A helical minibinder against a glutaredoxin domain

A tryptophan stands just ahead of the Cys-Asp-Tyr-Cys motif in the target, a glutaredoxin domain-containing protein from Pseudomonadota, and offers a broad aromatic face to a binder. The structures and binding outcomes described here come from computer prediction, not from measurement.

Target sequence: MRVALALLLGLSSMGLTAQDFFASPQTDTPIVADDPVPAAFRERLHEPKVVLFSASWCDYCKLVQRQLDAANIAYLNLDIETDPLGKELRPLFPGGDFVPVTIIGDGVIYGADPNRIIALARQ

Starting binder: NREENYKKLLKELEKMLEKLEKMKKQYKKEIKKGNYNSSFFKSLYKRAKRNIKMVKKIIKLLKEGKAEFITEEEMEEIIRRIKKRIYSVP

Co-folded model of the target and the binder:
């Protein structure tokens, strides 16, 4: 379809490609979470220690999932579009709907940083 | 039907634009906290500004186009690609 093709081509011509993902600075700091978990989250969901907010279209979420699986780390996956609990709890964290967002105990890691996620999960 | 899919696509894009404006405001609040997360949220703020421009342009093209009908599969793929660009972060 000409309209659908033009929209798909227009998305590419705007320069919003895989390069946008690689432009984000990577920080490999010593093992510290980005933010504390809001008390309301742990009051609502006491366990498990590791919870991943995700979506079906989120390739960076799949990367985190694969790394958690390879490291044999148990986690709860909460899809922000399809899981009622994911829909309920994602708004407790900043920024609306961006994913991945990973909860480890009482700490939060934003974005796809599997090394820090795994390190915190093992503590 | 394809005409209904076009209307659904337009409605979904307008909803995404509204959400993007809210997200931009939330990122600005996080930046103002001045904590060690500020560079991450500054990056997201820049992305939100670009994505708002992109969605507005797509809405304009849809409204101005001599549009053929969009299939359900085409609509879903367009929505998926836009969501991925907007919401999936490294």
């Amino acid at each position: 379809m000409r309209v659908a093709l033009a929209l798909l081509l227009g998305l590419s011509s705007m320069g919003l490609t895989a390069q946008d993902f690689f432009a984000s600075p990577q920080t490999d700091t010593p093992i510290v979470a980005d933010d504390p978990v809001p008390a309301a989250f742990r009051e609502r969901l006491h366990e498990p220690k590791v919870v991943l907010f995700s979506a079906s279209w989120c390739d960076y979420c799949k990367l985190v999932q694969r790394q958690l699986d390879a490291a044999n780390i148990a986690y709860l996956n909460l899809d922000i579009e399809t899981d009622p609990l994911g829909k309920e709890l994602r708004p407790l964290f900043p920024g609306g709907d961006f994913v991945p967002v990973t909860i480890i105990g009482d700490g939060v890691i934003y974005g796809a940083d599997p090394n820090r996620i795994i390190a915190l999960a093992r503590q | 039907n394809r005409e209904e899919n076009y209307k659904k696509l337009l409605k979904e894009l307008e909803k995404m634009l509204e959400k993007l404006e809210k997200m931009k405001k939330q990122y600005k609040k996080e930046i103002k906290k001045g904590n060690y997360n500020s560079s991450f949220f500054k990056s997201l703020y820049k992305r939100a500004k670009r994505n708002i421009k992109m969605v507005k342009k797509i809405i304009k093209l849809l409204k101005e186009g001599k549009a053929e009908f969009i299939t359900e599969e085409e609509m879903e793929e367009i929505i998926r690609r836009i969501k991925k660009r907007i919401y999936s972060v490294p």

The binder has three helices. The first two meet the target's loop from Pro94 to Phe98, while the third reaches the target's leucine-rich N-terminal helix and Trp57, then ends in a tail that hydrogen-bonds to the backbone of target Val99. Each round mutates the parent sequence, the best design so far. Mutated residues always belong to the binder, and the residues they touch to the target.

The first round combines M54K and Y87L. Met54, in the second helix, rests on Leu11; Tyr87, in the third, lies against Trp57 and Asp97 and pairs its backbone with Val99. Predicted binding is stronger, and both mutations are kept. In a shifted pose, Lys54 has no steady partner, while Leu87 preserves the tyrosine's contacts and adds Phe98. A compact hydrophobic side chain seems sufficient here, though either mutation could supply the gain.

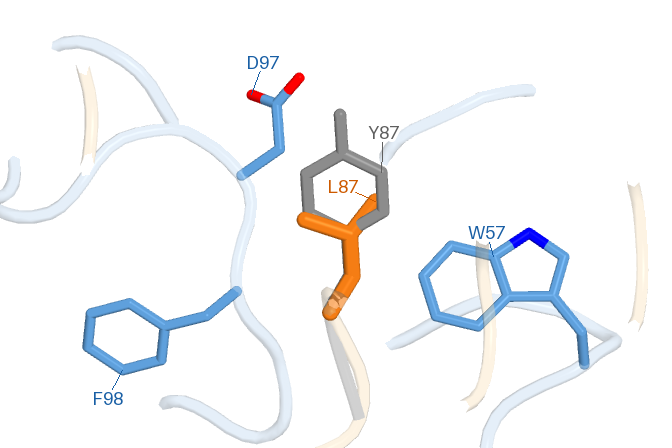
Y87L beside Trp57, Asp97 and Phe98, with the old side chain gray, the new one orange and target residues blue. Each close-up shows one of several predicted models, with close polar atoms joined by dashes; only those that persist from model to model count as bonds in the text.

Round two tries F41Y, L87Y and P90Y. Phe41, in the second helix, touches Phe98 and Tyr110, Leu87 sits as just described, and the terminal Pro90 meets Tyr60. The variant comes out far behind in the prediction. Positions 87 and 90 keep their partners, but Tyr41 touches only Pro94, and binder Gln26 loses its hydrogen bonds to target Gly95 and Gly96 as the pose moves. The added hydroxyl at 41 may suit the aromatic patch poorly.

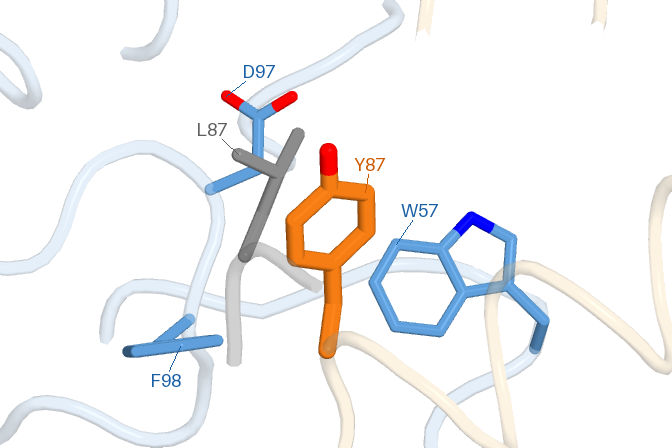
L87Y with target Trp57, Asp97 and Phe98.

Next come R2Y, E30L and V89A. Arg2 has no regular contact; Glu30, in the first helix, touches Pro94 near the like-charged Asp35; Val89, in the tail, leans on Phe98 and bonds to the Val99 backbone. Predicted affinity decreases sharply. Leu30 removes the charge repulsion and Tyr2 stays clear, but Ala89 lacks the backbone bond, and binder Ser88 leaves target Trp57 and Cys58. A loosened tail is a plausible cause.

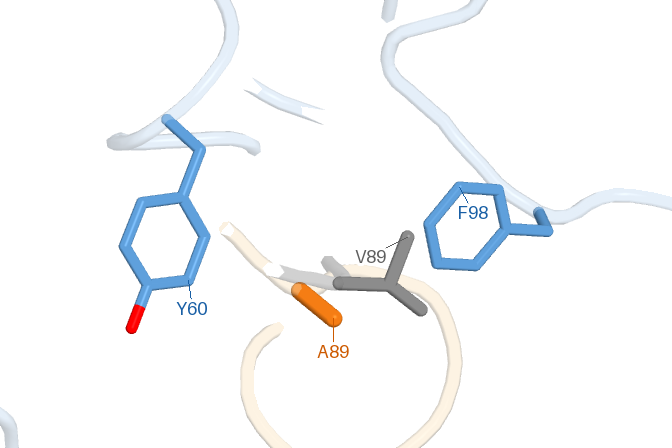
V89A with target Tyr60 and Phe98.

Round four pairs S43F, in the second helix, with F69E, in the following loop. Neither original residue touches the target consistently. The pair is predicted to improve binding and joins the parent sequence. Phe43 has no steady contact in this structure, but Glu69 forms a backbone hydrogen bond with Arg2, and neighbouring binder Glu68 engages target Val3. An acidic loop may settle more readily beside the target's positively charged N-terminus.

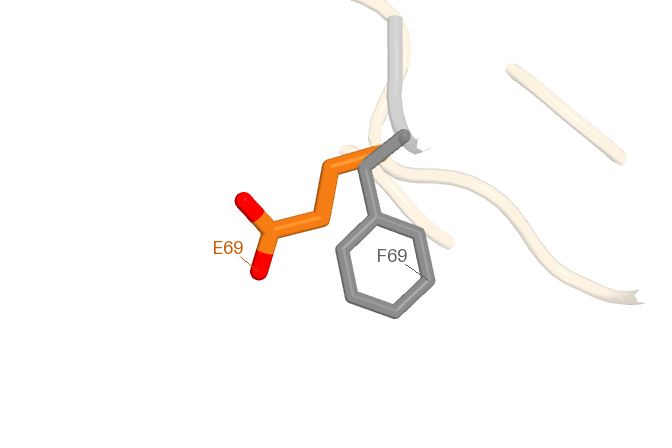
F69E, with no target residue near enough to draw.

Round five introduces F41W and M75A. Phe41 now spans Pro94, Phe98 and Tyr110, while Met75, in the third helix, is off the interface. Predicted binding is essentially unchanged, so the parent stays. Trp41 covers the same patch and Ala75 touches nothing, suggesting room for a larger ring at 41 without an evident benefit.

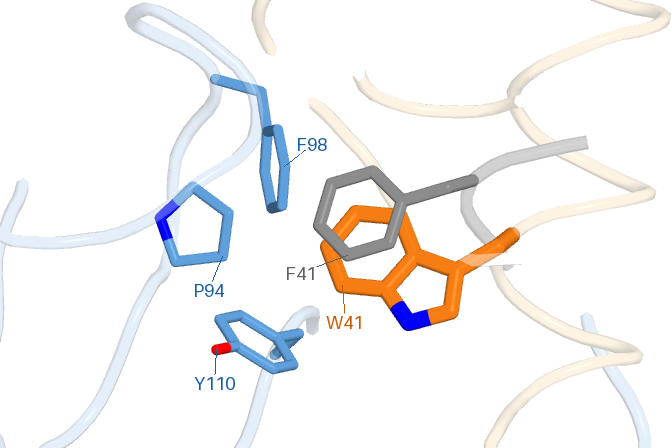
F41W with target Pro94, Phe98 and Tyr110.

In round six, Q26Y replaces the first-helix glutamine bonded to the Gly95 and Gly96 backbone, and R81L replaces a third-helix arginine that touches Leu8 and Leu11 and bonds to the Leu8 backbone. The variant is much less likely to bind, by the model, which cannot place it reliably. Glycines leave their backbone accessible to an amide that a rigid phenol may mimic badly, and leucine cannot donate a side-chain hydrogen bond. Either loss could matter.

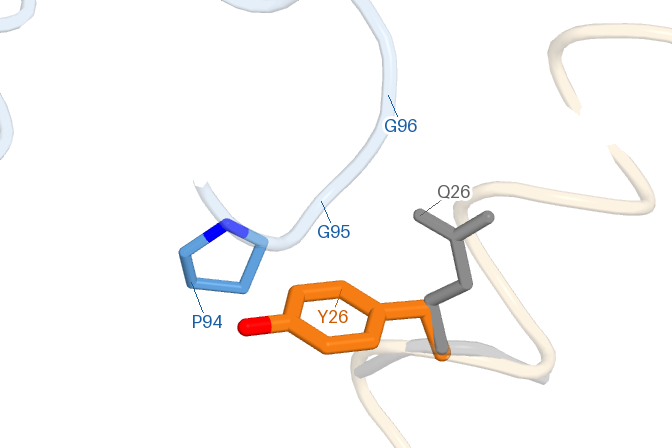
Q26Y with target Pro94, Gly95 and Gly96.

Round seven brings M23I, F40I and S88H. Met23, in the first helix, grazes Gly95 through Phe98; Phe40, in the second, covers Phe98, Tyr110 and Gly111; Ser88 meets Trp57 and Cys58. Predicted binding is far weaker. His88 adds hydrogen bonds to the Asp59 and Tyr60 backbone, and Ile23 touches Gly96, yet Ile40 retains only Tyr110 and binder Gln26 releases target Gly95. The new bonds apparently cannot offset thinner coverage around Phe98.

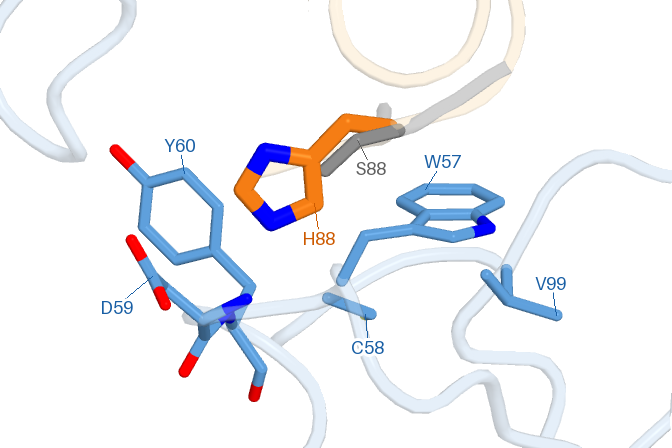
S88H with target Trp57, Cys58, Asp59 and Tyr60.

Round eight tests E69K, at the loop residue bonded to Arg2, and V89S, at the tail residue holding Phe98 and Val99. Together they are predicted to impair binding severely. Lys69 only brushes Arg2, and Ser89 stays on Phe98 without the Val99 bond. Charge repulsion at one site and a polar group against a ring at the other could each contribute.

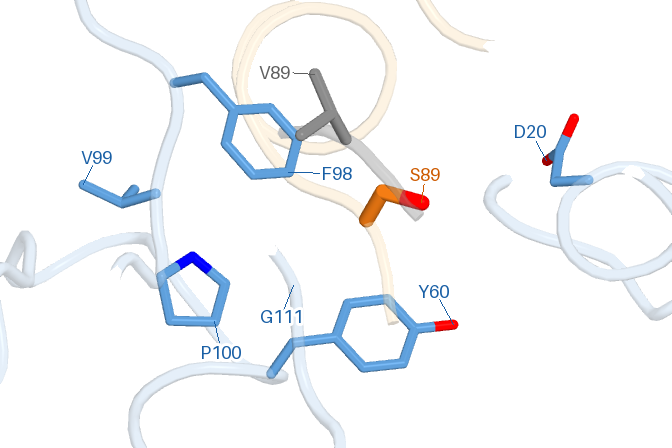
V89S with target Tyr60, Phe98 and Val99.

Round nine makes Y36K, K57M and V89A. Tyr36, in the loop before the second helix, rests on Asp34; Lys57, in that helix, lacks a partner; Val89 holds Phe98 and Val99. This variant comes out ahead in the prediction and becomes the parent sequence. Lys36 keeps Asp34 and bonds to the Ala33 backbone, binder Asn37 gains a bond to the target's Asp34 backbone, and Met57 remains free. Lysine plausibly suits this acidic stretch. Ala89 keeps the Val99 bond this time, so alanine alone does not explain round three.

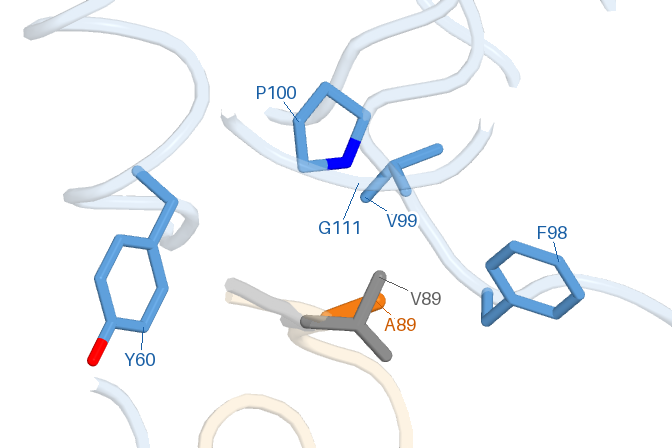
V89A with target Tyr60, Phe98 and Val99.

Round ten combines Y27E and R85K. Tyr27, in the first helix, lies over Gly95 and Phe98, and Arg85, in the third, touches Leu11. Predicted affinity decreases steeply, and no dependable pose emerges. Trading an aromatic ring for a negative charge near target Asp97 looks the harsher change, although the lysine is not tested separately.

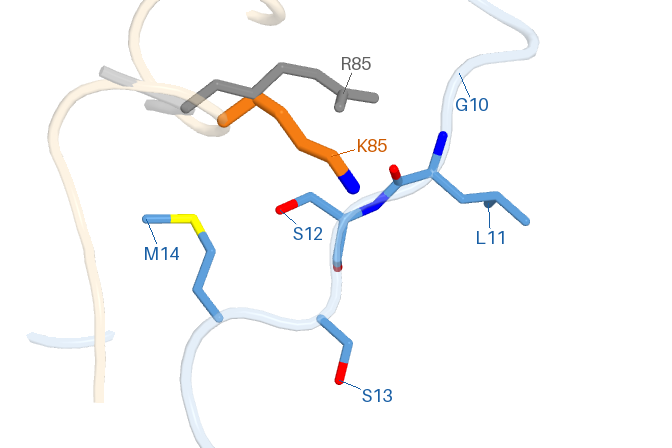
R85K with target Gly10, Leu11 and Met14.

Round eleven applies F41W and A89V to residues that both touch Phe98, with Phe41 also on Pro94 and Tyr110 and Ala89 bonded to Val99. The variant draws level in the prediction and is not adopted. Both replacements preserve those contacts, suggesting that alanine and valine serve similarly at 89.

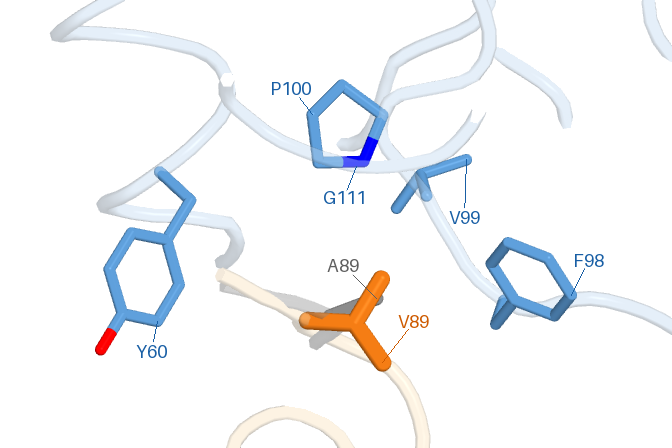
A89V with target Tyr60, Phe98 and Val99.

Round twelve joins R47N, E74W and R85G. Arg47, in the second helix, has no steady partner; in the third, Glu74 forms a salt bridge with Arg2, and Arg85 touches Leu11. By the model, binding is far less likely, and the binder's placement is uncertain. Tryptophan cannot maintain the salt bridge, while glycine removes a side chain and may destabilize the helix.

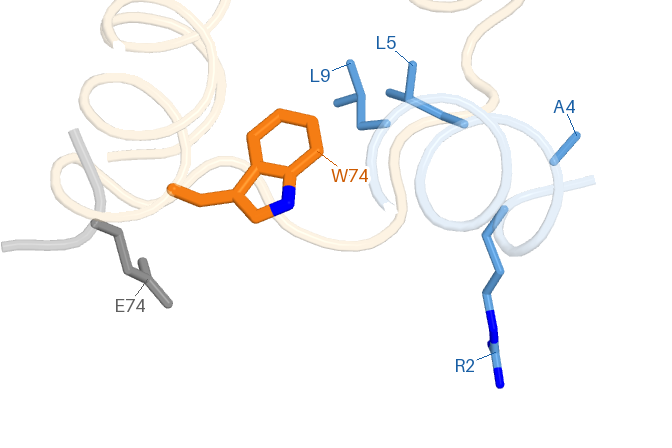
E74W with target Arg2, Ala4 and Leu5.

In round thirteen, F41M, L44V and A89R alter three residues that touch Phe98, two from the second helix and one from the tail. The result falls far behind in the prediction. Met41 retains only Pro94, Val44 loses contact, and Arg89 keeps Phe98 and Val99 while reaching the Thr29 backbone. The pose shifts and binder Gln26 leaves the target's glycines, perhaps because the hydrophobic cover over Phe98 has opened.

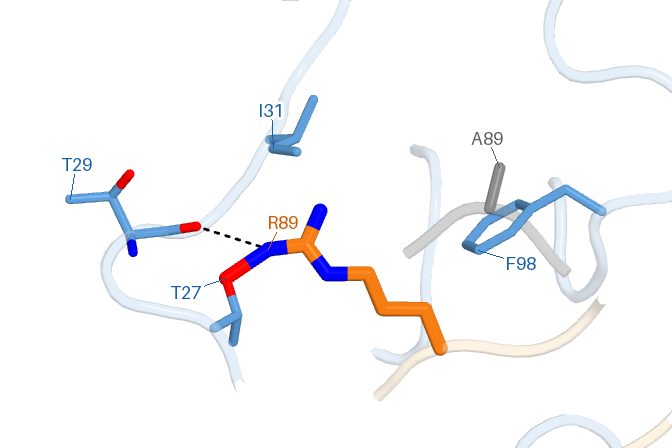
A89R with target Thr29, Ile31 and Phe98.

Round fourteen pairs E74Q, at the salt bridge to Arg2, with P90Y, where proline touches Tyr60 and bonds to the Ala112 backbone. Predicted binding is much weaker. Gln74 trades the bridge for Leu8, and Tyr90 spreads over Tyr60, Leu63 and Ala112 without the backbone bond. Binder Gln26 again detaches in a shifted pose. As in round two, a bulky terminal ring may displace the binder, though the lost charge could also count.

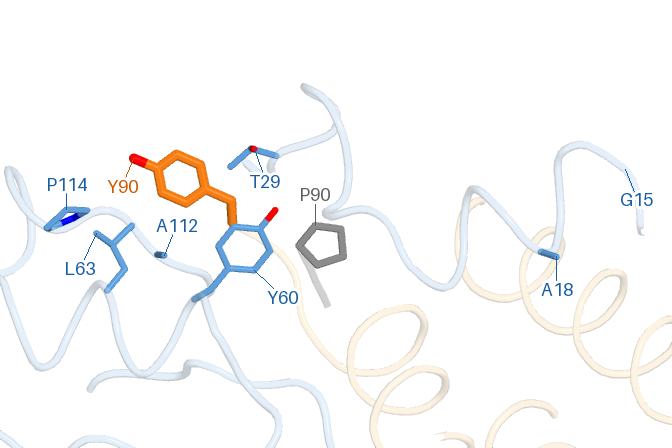
P90Y with target Tyr60, Leu63 and Ala112.

Round fifteen tries F43I and K83R. In the current parent, Phe43 touches Phe21, and Lys83, in the third helix, lies on Trp57 and pairs with Glu81. The mutations are predicted to impair binding greatly. Arg83 keeps the lysine's partners, whereas Ile43 loses Phe21. The missing ring may contribute, but the contacts do not explain so large a drop.

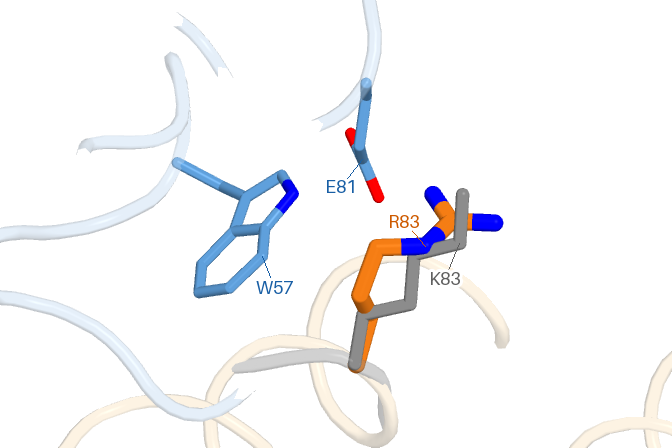
K83R with target Trp57 and Glu81.

Round sixteen restores starting residues through K36Y, F43S and A89V, at positions touching Ala33 and Asp34, Phe21, and Phe98 and Val99, respectively. Predicted affinity decreases. Val89 keeps its partners, but Tyr36 moves to Val32 and Ser43 has none. Since valine is tolerated in round eleven, positions 36 and 43 are the likelier causes.

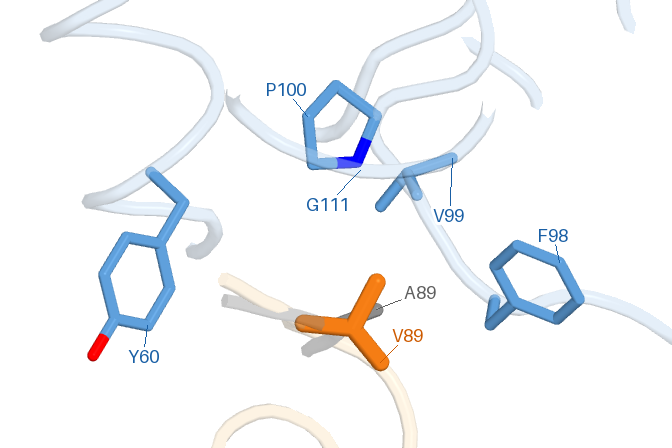
A89V with target Tyr60, Phe98 and Val99.

Round seventeen changes the same positions, from the same contacts, with K36E, F43H and A89V. It comes out behind in the prediction. Glu36 merely skims Val32, His43 misses Phe21, and Val89 holds its place. Repulsion from target Asp34 and Asp35 and the loss of a hydrophobic ring are both plausible reasons.

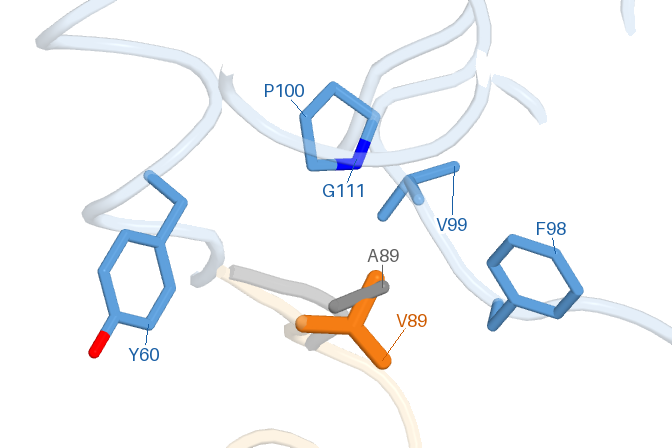
A89V with target Phe98, Val99 and Pro100.

The best design is the one from round nine, carrying Y36K, S43F, M54K, K57M, F69E, Y87L and V89A. Its predicted binding is far stronger than that of the start, and its interface is modelled with confidence.

Final binder: NREENYKKLLKELEKMLEKLEKMKKQYKKEIKKGNKNSSFFKFLYKRAKRNIKKVKMIIKLLKEGKAEEITEEEMEEIIRRIKKRILSAP

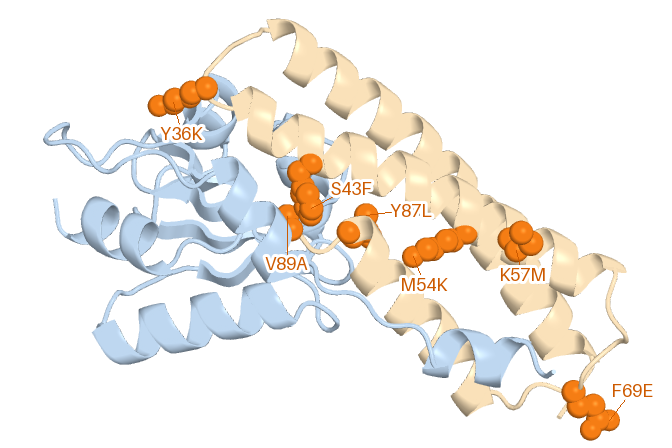
The final complex, with the target pale blue, the binder pale orange and mutated side chains as orange spheres.

The predictions favor a hydrophobic cover over target Phe98, built from binder Tyr27, Phe40, Leu44 and phenylalanine or tryptophan at 41, with binder Gln26 bonded to the target's glycine backbone alongside. They favor leucine at 87 against target Trp57, alanine or valine at 89 with its backbone paired to target Val99, and proline at 90. Around this core they prefer lysine at 36 by the target's aspartates, phenylalanine at 43 near target Phe21, glutamates at 69 and 74 toward target Arg2, and the original arginines at 81 and 85 along the target's leucines.

They disfavor shrinking the side chains around target Phe98 or making them polar, enlarging the terminal residue, and placing like charges together. Because every round changes several residues, these preferences remain inferences, but added contacts repeatedly fail to rescue predicted binding when the grip on the target's glycine loop slips.